The target is the RRM domain of eukaryotic translation initiation factor 3 subunit B from Nicotiana tabacum: NILVVDNLPVVPKEKFEKLEGVVRKIYSQLGVIKEDGLWMPVDPETHKTLGYCFIEYNTPQEAELSKEKTHGYKLDRSHIFAVNMFDD

The starting binder is an antibody Fv: VH: EVQLVQSGAEVKKPGESLKISCQAFGYTFDDYSMEWIRQMPGQGLEWIGLIDPGESTTNYNENFKGQATLSADKSSSTAYLQWSSLKASDTAMYFCARDPPSVFSPKYEGYWGQGTMVTVSS VL: DVVMTQTPLSLPVTPGEPASISCTSGQSLVDNMGNTYLHWYLQKPGQSPKLLIYKVSNRASGVPDRFSGSGSGTDFTLKISRVEAEDVGVYFCSQDFQSPITFGQGTKLEIK

The site combines target helix residues, including Lys15, Val22, Ile26 and Lys69, with loops spanning Leu8 to Val11 and Tyr73 to His79. Numbering is sequential along each chain. Nothing here is measured: structures and binding outcomes are all computed. Each mutant builds on the incumbent, the best design so far.

What does light-chain p.Phe97Tyr do in CDR-L3?

Result: It is predicted to be tolerated. Phenylalanine grazes target Lys74, while tyrosine forms a hydrogen bond with it involving backbone, without evident gain. The starting design stays.

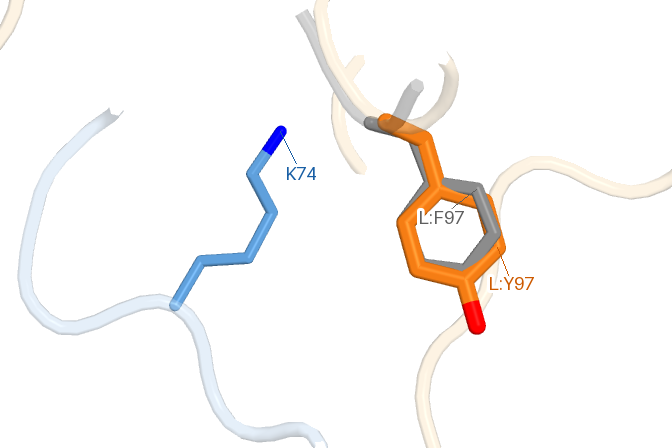
Light-chain p.Phe97Tyr beside target Lys74, with old side chains gray, new ones orange and target residues blue. These views use one predicted model apiece and draw its polar contacts as dashes; the text counts only contacts that most of the models share.

How does heavy-chain p.Gly54Ala fare with light-chain p.Asp96Glu, p.Phe97Tyr and p.Ile101Leu?

Result: The mutant scores level with the incumbent, which stays. In CDR-L3, the longer Glu96 keeps the salt bridge to target Arg77 and adds one to Lys74, while Leu101 packs against Arg77 as isoleucine does. Binder Ala54 and Tyr97 contribute little contact. Conservative swaps seem acceptable here.

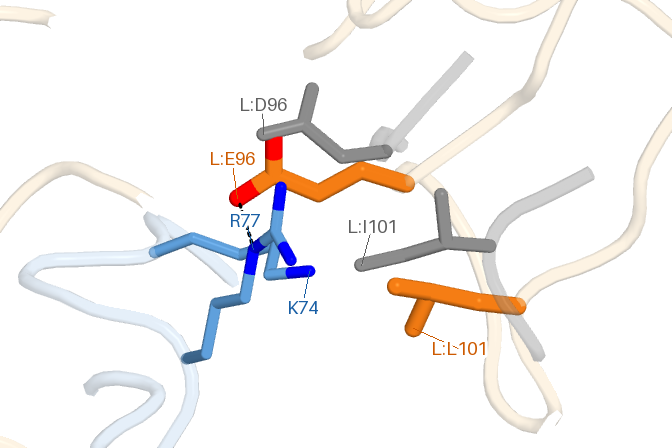
Light-chain p.Asp96Glu and p.Ile101Leu with target Lys74 and Arg77.

What about light-chain p.Tyr37Lys in CDR-L1?

Result: It is predicted to bind far worse and is dropped. The tyrosine only brushes target Tyr73 and Lys74, and the mutant cannot be placed reliably. A positive charge near Lys74 may be repelled.

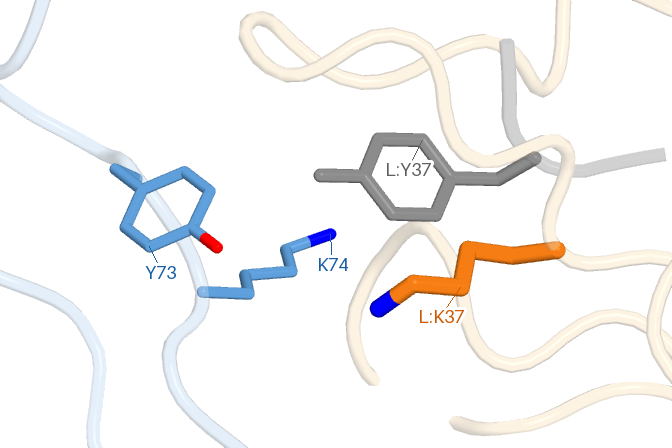
Light-chain p.Tyr37Lys near target Tyr73 and Lys74.

What follows from heavy-chain p.Glu55Arg and p.Phe104Ser with light-chain p.Asn35Ser and p.Asp96Thr?

Result: A much weaker binder is expected, its pose uncertain, so the incumbent stands. In the incumbent, Glu55 (CDR-H2) hydrogen-bonds to target His79 and the Val10 backbone, Phe104 (CDR-H3) rests on Val11, Lys15 and Lys18, and Asp96 pairs with Arg77. Charge reversal, ring loss or neutralization could each hurt.

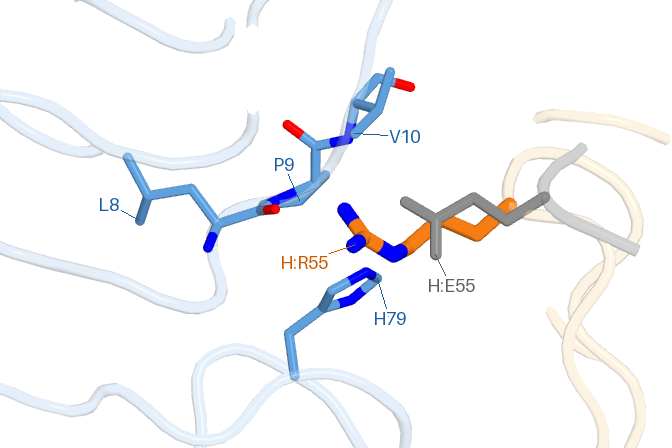
Heavy-chain p.Glu55Arg, overlaid on the earlier pose, near target Val10 and His79.

How do heavy-chain p.Thr28Asp and light-chain p.Phe97Tyr combine?

Result: Predicted binding is about the same, and neither is kept. CDR-H1 position 28 goes from no lasting contact to a salt bridge with target Lys15, and Tyr97 again bonds with Lys74. Exposed ion pairs often add little, since water competes.

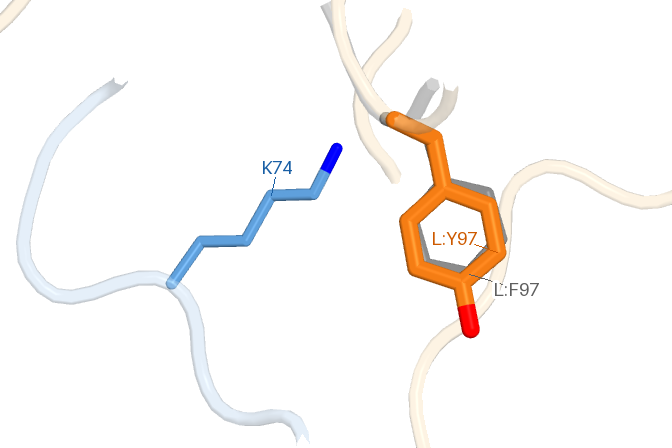
Light-chain p.Phe97Tyr with target Lys74.

What happens with heavy-chain p.Ser102Asn and light-chain p.Asn32Leu?

Result: The pair is expected to reduce affinity and is set aside. Asn102 (CDR-H3) lies closer against target Asp76, but Leu32 (CDR-L1) gives up hydrogen bonds with Glu68 and Lys69. Light-chain Met33 loses packing on target Lys69 and Tyr73, and heavy-chain Asp31 its bridge to Lys15. Despite new contacts elsewhere, leucine's greasy bulk may shift the fit unfavorably.

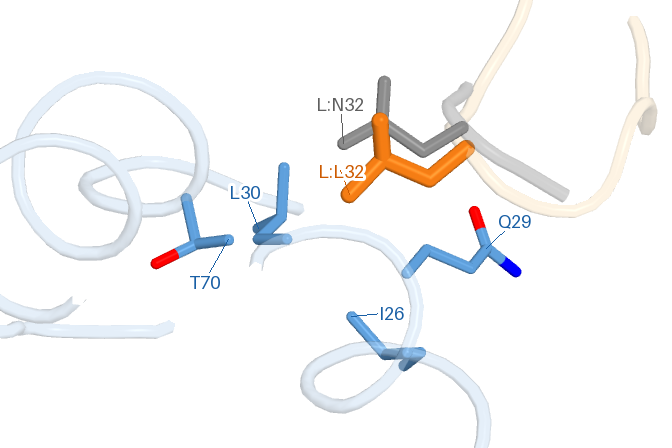
Light-chain p.Asn32Leu near target Ile26, Gln29 and Thr70, with the old binder superposed on the new pose.

What about light-chain p.Met33Val with p.Ile101Ala?

Result: The mutant scores far below the incumbent, with no dependable pose. Met33 (CDR-L1) normally reaches target Ile26, Lys69 and Tyr73, and Ile101 flanks Arg77. Shortening both probably leaves gaps.

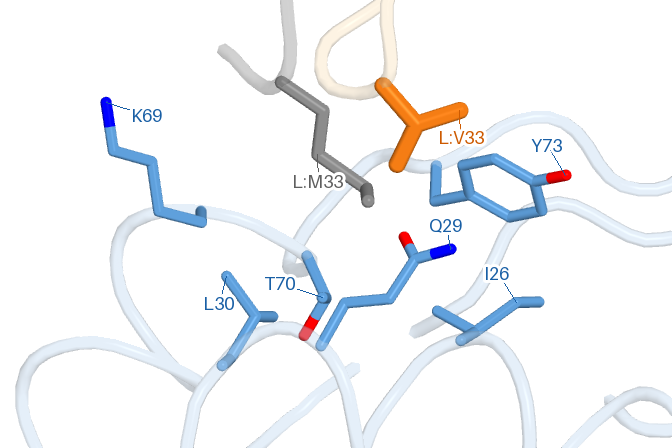
Light-chain p.Met33Val with target Ile26, Lys69 and Tyr73.

How do light-chain p.Asp96Ser and p.Ile101Lys fare?

Result: They are predicted to be severely damaging, leaving the pose unresolved. Both original residues touch target Arg77. Removing an acid while adding a base plausibly makes its pocket inhospitable.

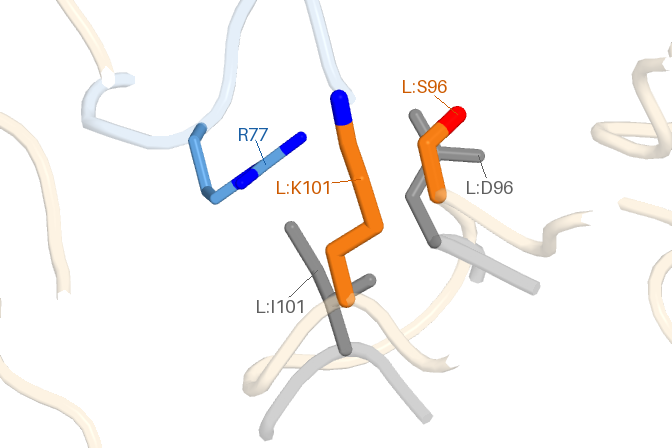
Light-chain p.Asp96Ser and p.Ile101Lys around target Arg77.

What comes of heavy-chain p.Glu35Arg with p.Phe104Leu?

Result: Binding is predicted to be far worse, and no trustworthy pose emerges. Glu35 (CDR-H1) pairs with target Arg77, which arginine would likely repel. Leucine may also cover Val11, Lys15 and Lys18 less well than a ring.

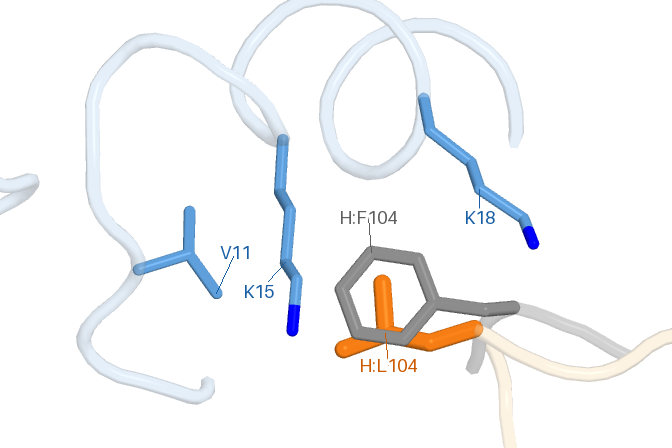
Heavy-chain p.Phe104Leu with target Val11, Lys15 and Lys18.

What about heavy-chain p.Pro100Val with light-chain p.Asn35Val?

Result: The pair is predicted to be tolerated but is not adopted. Val100 (CDR-H3), similarly compact and nonpolar, preserves proline's packing on target Arg77. Val35 (CDR-L1) loses only a glancing touch on Tyr73.

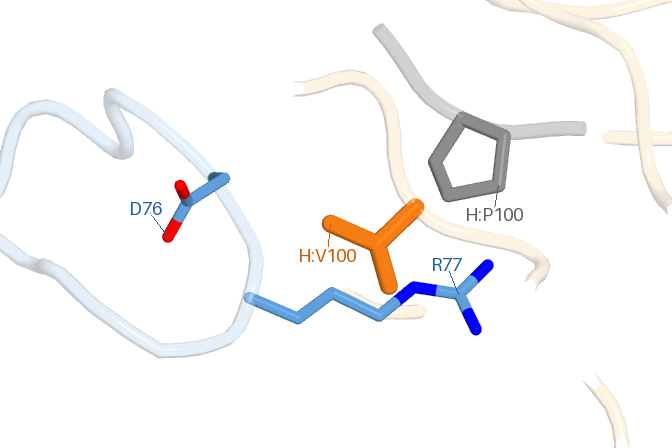
Heavy-chain p.Pro100Val beside target Asp76 and Arg77.

How does heavy-chain p.Asp31Gly fare with light-chain p.Met33Phe?

Result: A weaker binder is expected, with an uncertain pose. Glycine cannot replace the CDR-H1 salt bridge to target Lys15, and a rigid ring may fit between Ile26, Lys69 and Tyr73 less well than flexible methionine.

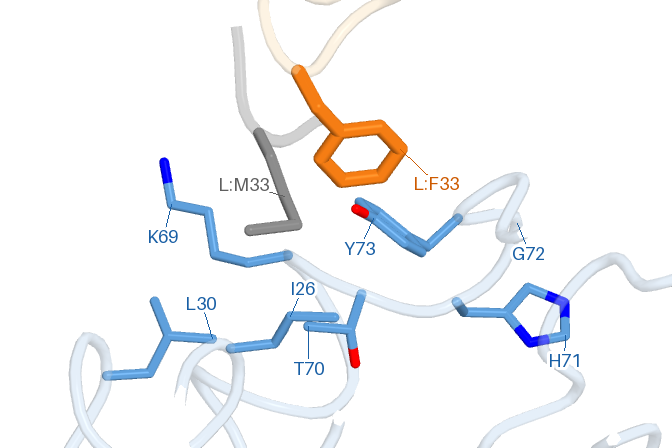
Light-chain p.Met33Phe near target Ile26, Lys69 and Tyr73.

What do heavy-chain p.Asp31Gln and p.Asn59Gly do with light-chain p.Asn35Arg and p.Asp96His?

Result: They are expected to reduce affinity sharply, and placement is unreliable. The acids facing target Lys15 and Arg77 disappear, while the two asparagines being replaced make only faint contact. Added positive charge probably suits this basic surface poorly.

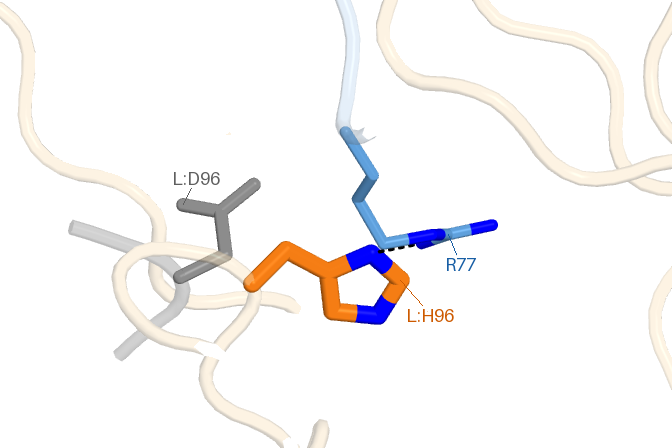
Light-chain p.Asp96His beside target Arg77.

What happens with heavy-chain p.Pro100Ile and light-chain p.Asp96Ile?

Result: The mutant scores below the incumbent, still the starting design. Both isoleucines pack against target Arg77, and Ile100 also reaches Asp76, but Arg77 loses its salt bridges to light-chain Asp96 and heavy-chain Asp99. Nonpolar contact apparently cannot replace the acid at 96.

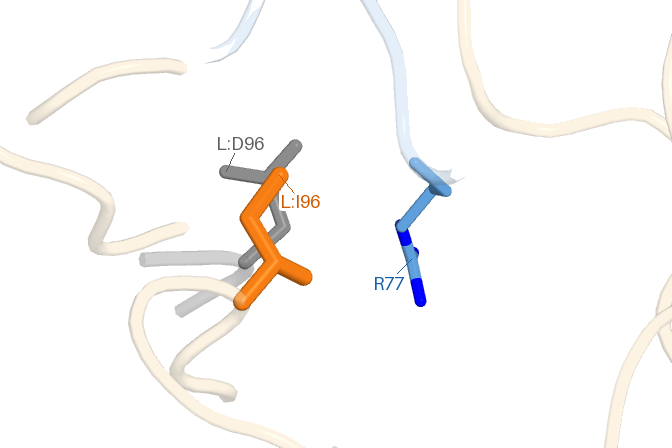
Light-chain p.Asp96Ile with target Arg77.

What does heavy-chain p.Pro101Phe do in CDR-H3?

Result: It is predicted to bind better and becomes the incumbent. Proline skims target Asp76, and phenylalanine only lightly meets Leu75 and Asp76. Heavy-chain Asp99 trades its Arg77 salt bridge for packing and a hydrogen bond to that residue's backbone, while nearing the like-charged Asp76. Releasing proline's constraint may let the loop settle better.

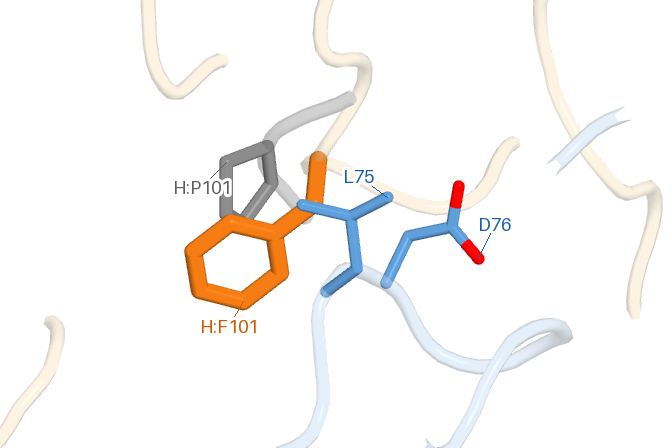
Heavy-chain p.Pro101Phe near target Leu75 and Asp76.

What about heavy-chain p.Asp52Ser and p.Gly54Ala with light-chain p.Asn32Gly and p.Ala60Ile?

Result: The set is expected to enhance affinity, and all four are carried forward. In CDR-H2, Ser52 gives up packing on target Ser78 and a hydrogen bond to His79, while Ala54 grazes Val10. Gly32 sheds the bonds with Glu68 and Lys69, and Ile60 (CDR-L2) stays clear of the target. Light-chain Met33 gains target Leu30, but the contacts do not readily explain the improvement.

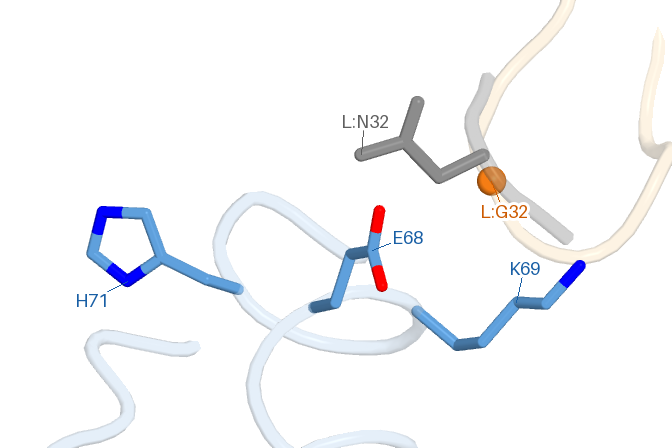
Light-chain p.Asn32Gly near target Glu68 and Lys69.

How does heavy-chain p.Thr28Ile fare?

Result: It scores on a par with the incumbent and is not kept. Either side chain just brushes target Lys15, suggesting a peripheral position.

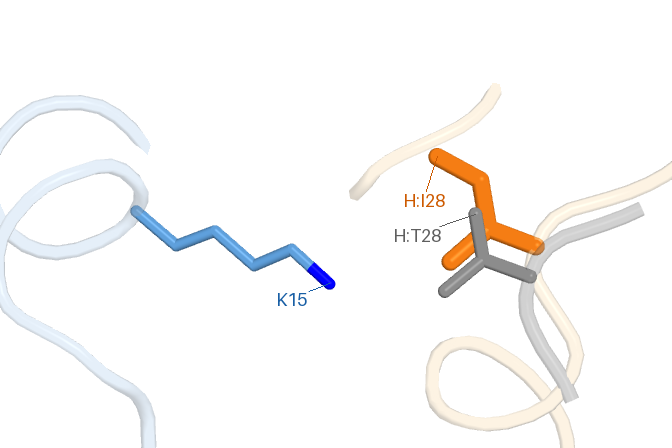
Heavy-chain p.Thr28Ile beside target Lys15.

What follows from heavy-chain p.Pro53Ile with p.Tyr108Val?

Result: A stronger binder is expected, and it becomes the incumbent. Neither position, in CDR-H2 and CDR-H3 respectively, holds the target before or after. Heavy-chain Phe101 now packs against target Asp76, light-chain Phe97 gains a backbone hydrogen bond with Lys74, and light-chain Met33 exchanges Leu30 for Ile26. The benefit may come indirectly through loop shape.

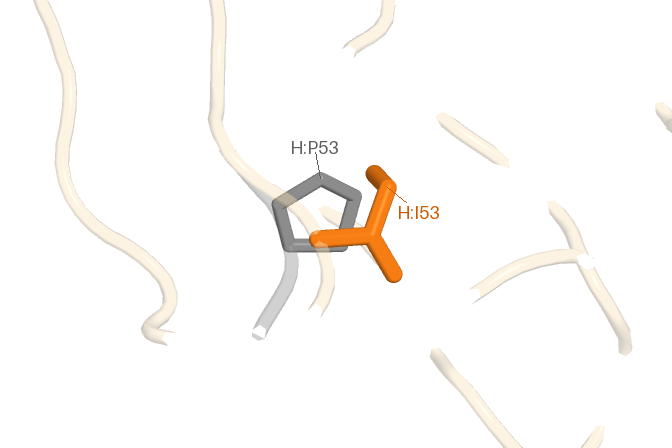
Heavy-chain p.Pro53Ile, with no target residue near enough to draw.

How do heavy-chain p.Thr28Ile and p.Lys107Glu combine?

Result: Predicted binding is essentially unchanged, so the incumbent stays. Ile28 again grazes target Lys15, and the CDR-H3 charge reversal makes no lasting contact.

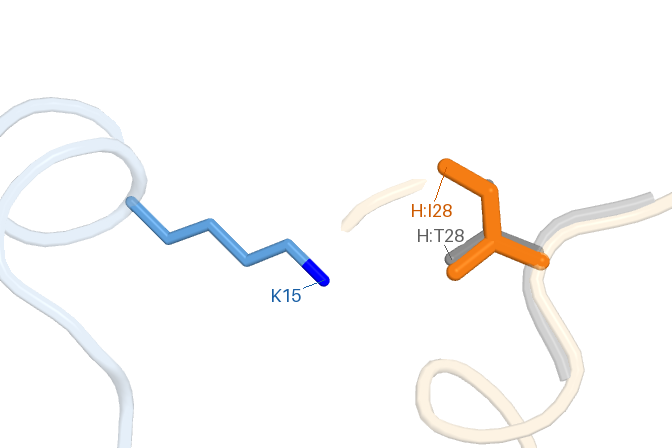
Heavy-chain p.Thr28Ile with target Lys15.

The best design overall carries heavy-chain p.Asp52Ser, p.Pro53Ile, p.Gly54Ala, p.Pro101Phe and p.Tyr108Val with light-chain p.Asn32Gly and p.Ala60Ile. It is predicted to bind far better than the start, with a confidently modelled interface: VH: EVQLVQSGAEVKKPGESLKISCQAFGYTFDDYSMEWIRQMPGQGLEWIGLISIAESTTNYNENFKGQATLSADKSSSTAYLQWSSLKASDTAMYFCARDPFSVFSPKVEGYWGQGTMVTVSS VL: DVVMTQTPLSLPVTPGEPASISCTSGQSLVDGMGNTYLHWYLQKPGQSPKLLIYKVSNRISGVPDRFSGSGSGTDFTLKISRVEAEDVGVYFCSQDFQSPITFGQGTKLEIK

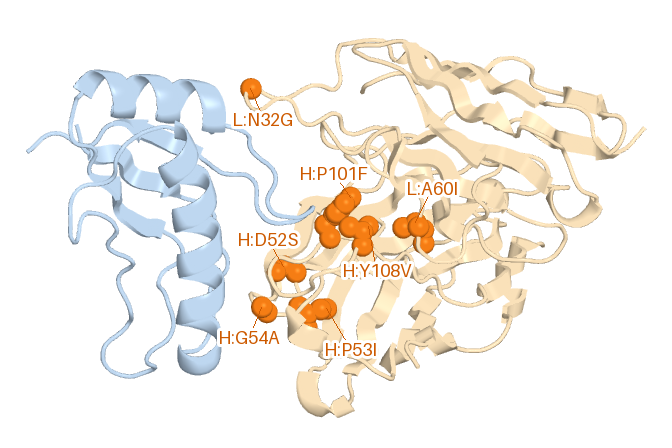
The final complex, target pale blue and binder pale orange, with changed side chains as orange spheres.

What does this target want from a binder?

The predictions favor enclosing target Arg77 with acids at heavy-chain 35 and light-chain 96, backed by aliphatic side chains at heavy-chain 50 and 100 and light-chain 101. They favor a ring at heavy-chain 104 over target Val11, Lys15 and Lys18, heavy-chain Val103 against Leu19, Val22 and Leu75, and flexible light-chain Met33 against Ile26 and Tyr73. Heavy-chain Asp31, Ser33 and Glu55 supply polar partners for target Lys15, Ser78 and His79, respectively.

The modelled gains come from heavy-chain Phe101 and from grouped edits that may reshape the loops, whereas extra salt bridges bring no clear benefit. The predictions disfavor lysine at light-chain 37 and, though the evidence comes from combined edits, positive charge near target Arg77, loss of the acid at light-chain 96, and smaller side chains at heavy-chain 104 or light-chain 33.